Engineer: What is the target?

Analyst: A bleomycin resistance protein from Rhodospirillales, possibly just one domain of it.

Engineer: Here is the target sequence: MARILSLRAELPSPDLDLSLPFYERLGFQVEGRHGDGFALLEREGWILHLWRTDDPALCRASSVYLQVDDVDGFHAAALAAGVKPFRGPPADRSWGMREVYYLDPAGCLLKVGQDADEDATDRD

And the starting binder, a nanobody: EVQLVESGGGLVQPGGSLRLSCAASGSISNIVAMAWYRQAPGKGRELVAGILFQDALHYADSVKGRFTISRDNAKNTLYLQMNSLRPEDTAVYYCAFDFDDEERERIKTYWGQGTLVTVSS

Computed backbone of the complex, before any changes:
Amino acid sequence: MARILSLRAELPSPDLDLSLPFYERLGFQVEGRHGDGFALLEREGWILHLWRTDDPALCRASSVYLQVDDVDGFHAAALAAGVKPFRGPPADRSWGMREVYYLDPAGCLLKVGQDADEDATDRD
Amino acid sequence: EVQLVESGGGLVQPGGSLRLSCAASGSISNIVAMAWYRQAPGKGRELVAGILFQDALHYADSVKGRFTISRDNAKNTLYLQMNSLRPEDTAVYYCAFDFDDEERERIKTYWGQGTLVTVSS
């Protein structure tokens, strides 16, 4: 039986030079690039592809979820690198996650989250 | 509802200039990106210049140094100054504004109808 060896996110961009600096500020490294059509990014062994599209609506509709061990730390590092959150800083959500969101320059949505303490906001 | 109206296209000689305008009408709040795209016959739509998400100011390599994007917030108008025009700049040019629709928790993109730029001797 065939084995799955990896699973990778693929996000669209209208221009790779528009999108790449954002991911680099978030600590991704460019591991490969094919002209203006494709880029391979890596962080901590996790692979993200950027691919060029002529359809900007695909960018606005695309997302990836990053589950991290410290969402507040992720946000602090992003701020220090000049990356602004979308719709506010990390917050506990009703579905049990603490999350922060980012729009990349093309409008792709990055959701970053960790398991939240289920009672943290209710005790106050 | 937002409506975008482009103007300023036309026929121009190589080396000439045009200034495109994109005026937004209606109630405008929470604009998060504004851009010009173009589509030549038989080709896909490509980003030309943008004041995009994360405050990214971006130009396609093919237009750097020749085109300038600017905005007038008081008039909700986006401009594209196109200098040193070449035949390969011939395309329909579209403006796009992206709004954060907080009520529906999504980004809405509005497009103009397009304005034709033809660069030919």

Where is the site?

Analyst: It spans the target's helices, with Leu18, Phe22 and Arg60, strands, with Leu103, and loops, with Lys84, Phe86 and Arg87. Numbering runs sequentially along each chain, without an antibody scheme. All structures and binding effects here are computed, and none is measured.

Engineer: Each variant is compared with the template, the best design so far. What about T109Q in CDR3? Thr109 only grazes the target's Arg60.

Analyst: The modelled interaction is essentially unchanged, so the template stays. Glutamine is longer, but it too only brushes Arg60.

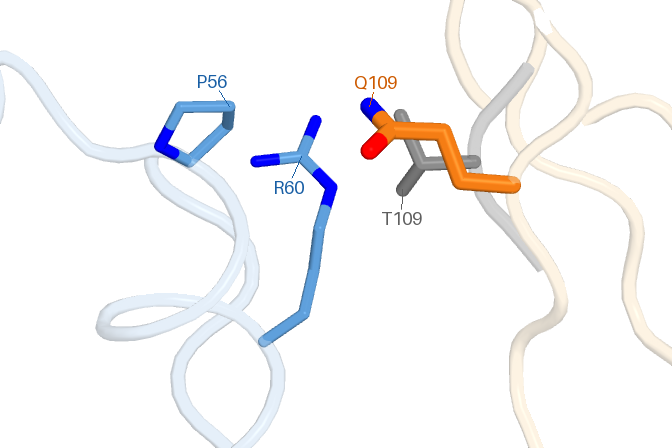
T109Q near target Pro56 and Arg60, with the old side chain gray, the new one orange and target residues blue. Throughout, dashed lines are the polar contacts of just the one model drawn; the description keeps to bonds found in a majority of the models.

Engineer: And L52I+D101E? Leu52 in CDR2 rests on target Leu18, and Asp101 in CDR3 hardly reaches target Arg87.

Analyst: The modelled interaction gets much weaker, and no reliable pose emerges. Both mutations keep their chemical class, so shape may be the problem, but their effects can't be separated.

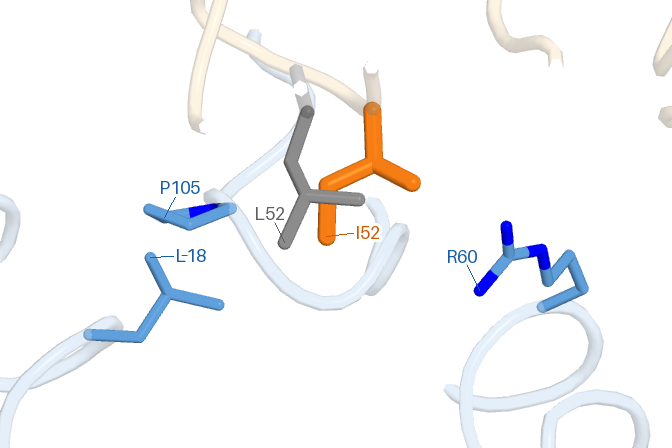
L52I with target Leu18, Arg60 and Pro105.

Engineer: What does F53T+Q54E do in CDR2? Phe53 lies against the target's Arg60, Leu103 and Pro105 through Gly107. Gln54 meets target Phe22 and hydrogen-bonds to the backbone of Lys84 and Leu103.

Analyst: It greatly weakens the modelled interaction, leaving the binder's placement uncertain. Glutamate lacks glutamine's hydrogen-bond donor, which could break those backbone links, though threonine may also fit poorly.

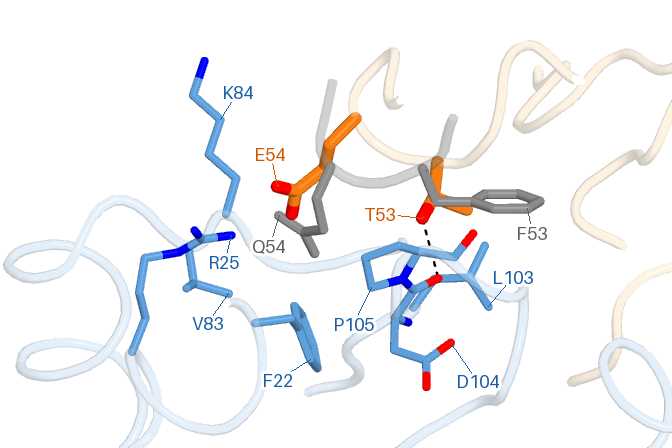
F53T+Q54E with target Phe22, Lys84, Leu103 and Pro105.

Engineer: Take L52I+D55N. Leu52 touches target Leu18, and its CDR2 neighbour Asp55 forms a salt bridge with target Lys84.

Analyst: The modelled interaction is far weaker, with no trustworthy pose. Neutral asparagine cannot keep the salt bridge. L52I is common to two setbacks, however, so either mutation could be responsible.

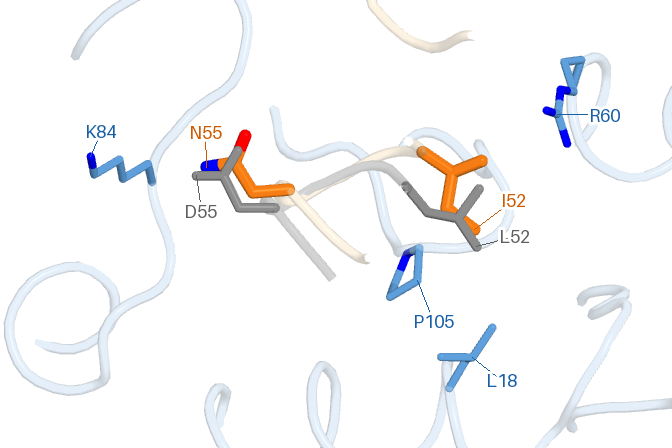
L52I+D55N with target Leu18, Arg60, Lys84 and Pro105.

Engineer: How about D98R+D101S in CDR3? Asp98 has a salt bridge to target Arg60, while Asp101 skims target Arg87.

Analyst: Here the modelled interaction weakens sharply, and the pose is unresolved. The pair removes two acids near target arginines and adds a positive charge, so repulsion is plausible.

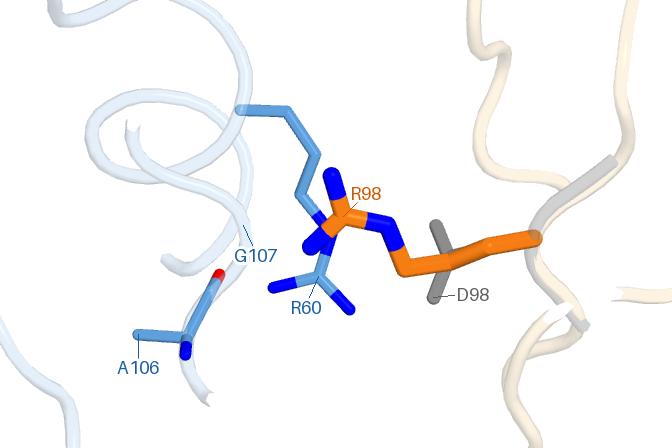
D98R, overlaid on the earlier design's pose, with target Arg60, Ala106 and Gly107.

Engineer: What of E102D+T109Q, also in CDR3? Glu102 has marginal contact with target Arg87, as Thr109 does with target Arg60.

Analyst: The modelled interaction gets stronger, and this becomes the template. Asp102 has no persistent target contact, but Gln109 now settles against Arg60. The backbone of binder Arg104 bonds to Arg87, and binder Arg106 reaches the Arg60 backbone and target Ala61. T109Q alone makes no difference, so the shorter acid probably helps reposition the loop, perhaps together with the glutamine.

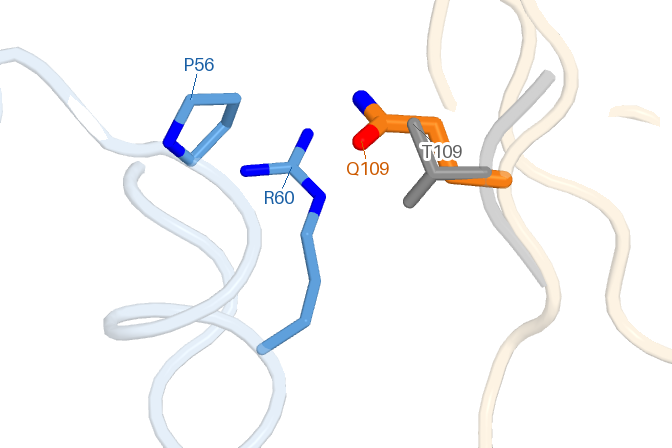
T109Q with target Pro56 and Arg60.

Engineer: And F53V+R106E? Phe53 covers the target patch around Leu103 and Pro105. Arg106 in CDR3 bonds to the target's Arg60 backbone and leans on its Ala61 and Leu109.

Analyst: The modelled interaction becomes much weaker, without a dependable pose. Glutamate cannot donate arginine's hydrogen bond, and valine reshapes the CDR2 contact. Either might contribute.

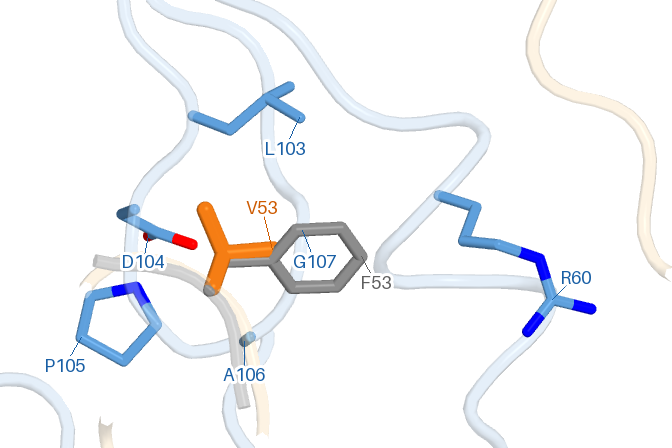
F53V with target Arg60 and Leu103 through Gly107.

Engineer: Consider F53V+H58F. Phe53 sits on that same patch, and His58 in CDR2 hydrogen-bonds to target Asp15 while touching Leu18.

Analyst: A much weaker modelled interaction results. Val53 contacts target Leu103 through Pro105, and Phe58 contacts target Pro14, Asp15 and Leu18, without the hydrogen bond. Binder Asp55 loses its salt bridge to Lys84, and binder Leu52 leaves Leu18, suggesting that CDR2 shifts.

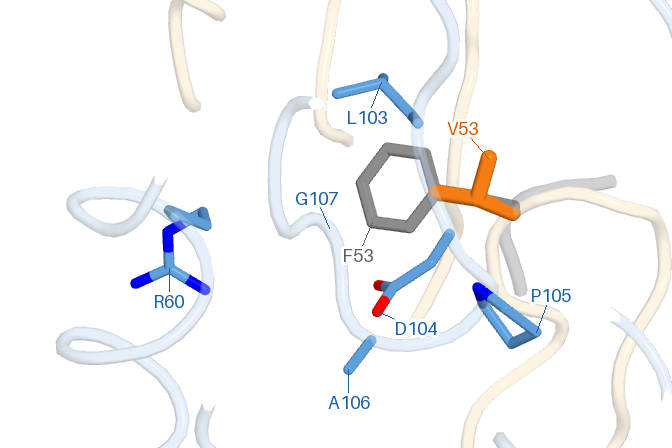
F53V with target Arg60 and Leu103 through Gly107.

Engineer: What happens with F53A+I107P? Phe53 has its broad contact, and Ile107 in CDR3 rests against target Phe86 and Leu103.

Analyst: This strengthens the modelled interaction and gives a new template. Ala53 keeps Leu103 and Pro105, and Pro107 keeps Phe86. The backbones of binder Glu103 and Glu105 gain bonds to target Arg87, and binder Arg106 bonds to the target's Gly107 backbone. Proline may stiffen CDR3 usefully, while alanine may fit where the branched valine and threonine do not. Neither mutation can take the credit alone, but the aromatic ring is evidently dispensable in this pairing.

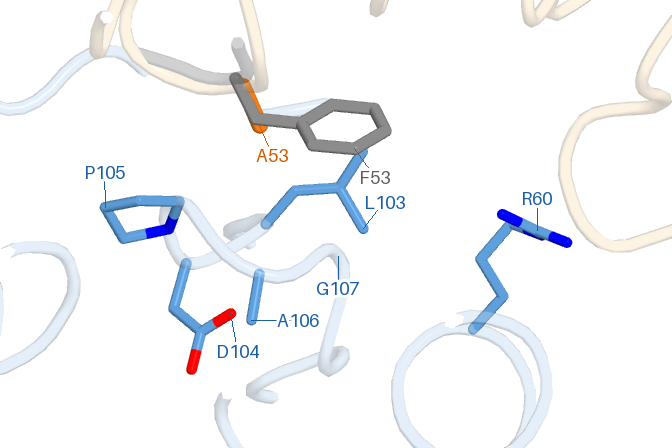
F53A with target Arg60 and Leu103 through Gly107.

Engineer: Then D98P+P107W? Asp98 now only brushes target Arg60, and Pro107 lies on target Phe86.

Analyst: The modelled interaction gets far weaker, and no convincing pose is found. Tryptophan may be too bulky, and moving the proline could distort CDR3.

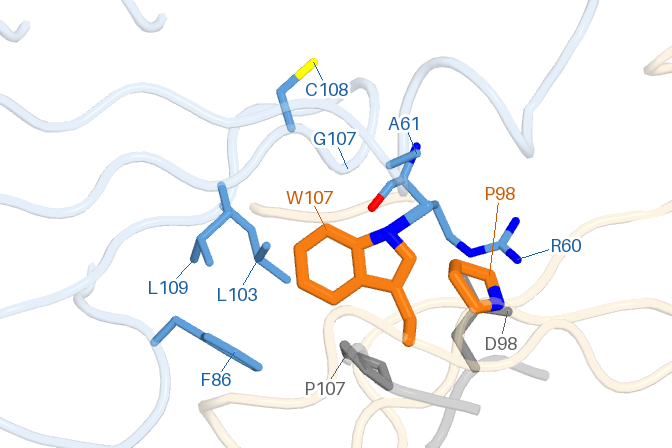
D98P+P107W with target Arg60, Phe86, Leu103 and Leu109.

Engineer: What about D98Y alone, given how lightly Asp98 touches target Arg60?

Analyst: The modelled interaction is weaker. Tyr98 does lie against Arg60, but binder Arg106 loses its bond to the target's Gly107 backbone. All three replacements at 98 come with losses, so a small acid near Arg60 may matter even without close contact.

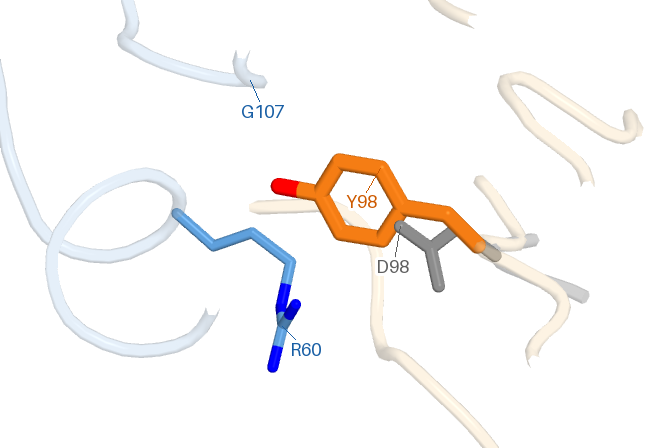
D98Y with target Arg60 and Gly107.

Engineer: And D102H? In this template, Asp102 has a backbone-mediated hydrogen bond with target Arg87.

Analyst: The modelled interaction holds about level, and the template is kept. His102 rests on Arg87, and the bond from binder Glu103 to Arg87 gives way to one from binder Arg104. Gains and losses seem to cancel, so the charge at 102 appears optional.

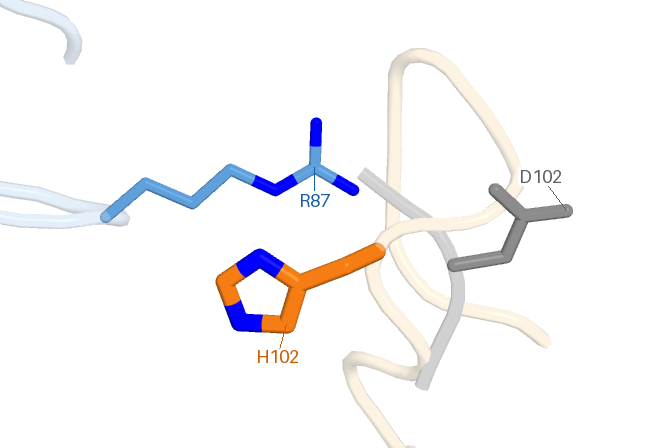
D102H with target Arg87.

Engineer: How does H58F fare by itself? His58 now touches target Asp15 and Leu18 with no hydrogen bond.

Analyst: The modelled interaction grows stronger, making this the template. Phe58 keeps both contacts and adds target Pro14. The binder's framework joins in too: Tyr37 and Leu47 meet target Pro56, and Tyr37 hydrogen-bonds to target Arg60. A nonpolar ring likely suits the proline and leucine surface. That casts suspicion on valine in F53V+H58F, although the template differs and histidine has a hydrogen bond to lose there.

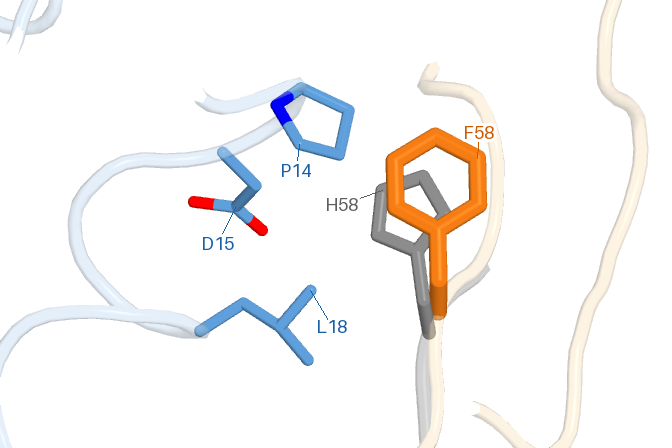
H58F with target Pro14, Asp15 and Leu18.

Engineer: What comes of A56T+P107K? Ala56 in CDR2 touches target Leu18 and Pro105, and Pro107 touches target Phe86 and Leu103.

Analyst: The modelled interaction weakens greatly. Thr56 retains the same partners. Lys107 leaves Phe86 and bonds to the target backbone at Arg60 and Gly107, while binder Tyr37 and Arg106 lose their bonds to Arg60. Lysine may displace better interactions, though threonine could share the blame.

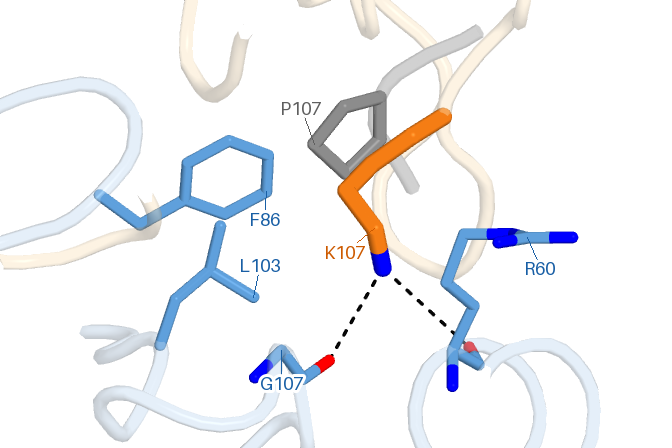
P107K with target Arg60, Phe86, Leu103 and Gly107.

Engineer: And Q54I? Gln54 still meets target Phe22 and bonds to the backbone of Lys84 and Leu103.

Analyst: That makes the modelled interaction far weaker. Ile54 contacts Phe22 and target Pro105, but both backbone bonds disappear, as does the salt bridge from binder Asp55 to Lys84. The amide probably anchors CDR2, which also fits the F53T+Q54E result.

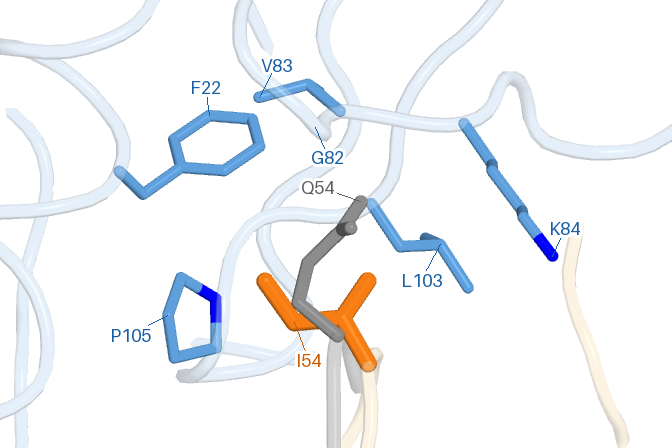
Q54I with target Phe22, Lys84, Leu103 and Pro105.

Engineer: Which design is best overall?

Analyst: The one carrying F53A+H58F+E102D+I107P+T109Q. Its modelled interaction is far stronger than the starting design's, and its interface is predicted with confidence.

Its sequence is: EVQLVESGGGLVQPGGSLRLSCAASGSISNIVAMAWYRQAPGKGRELVAGILAQDALFYADSVKGRFTISRDNAKNTLYLQMNSLRPEDTAVYYCAFDFDDDERERPKQYWGQGTLVTVSS

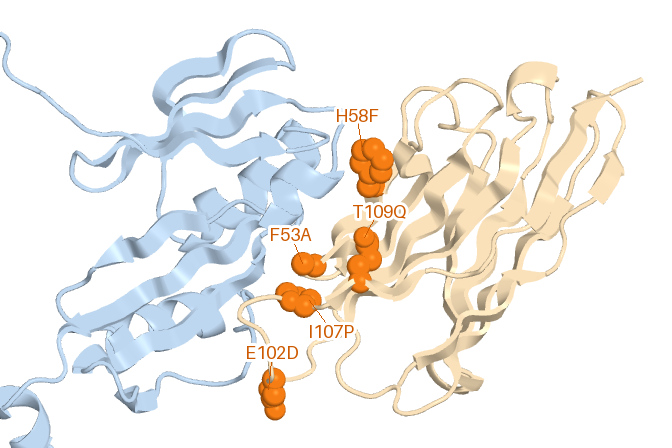
The final complex, with the target pale blue, the binder pale orange and side chains that differ from the start as orange spheres.

Engineer: So what does this target want from a binder?

Analyst: In CDR2, the predictions favor glutamine at 54 for the target's Lys84 and Leu103 backbone, an acid at 55 for Lys84, and phenylalanine at 58 over Pro14 and Leu18. Alanine at 53 and proline at 107 suit the hydrophobic patch of target Phe86, Leu103 and Pro105, with support only as a pair.

In CDR3, the favored design keeps Asp98 and sets Asp100 and Asp102 against target Arg87, though 102 tolerates histidine. Its Glu105 pairs with target Lys111, while Arg106, Gln109 and the framework's Tyr37 hydrogen-bond to target Arg60.

The predictions argue most directly against isoleucine at 54 and tyrosine at 98. Paired mutations also counsel against branching next to the backbone at 52 or 53, charge reversal at 98 or 106, and bulk or positive charge at 107.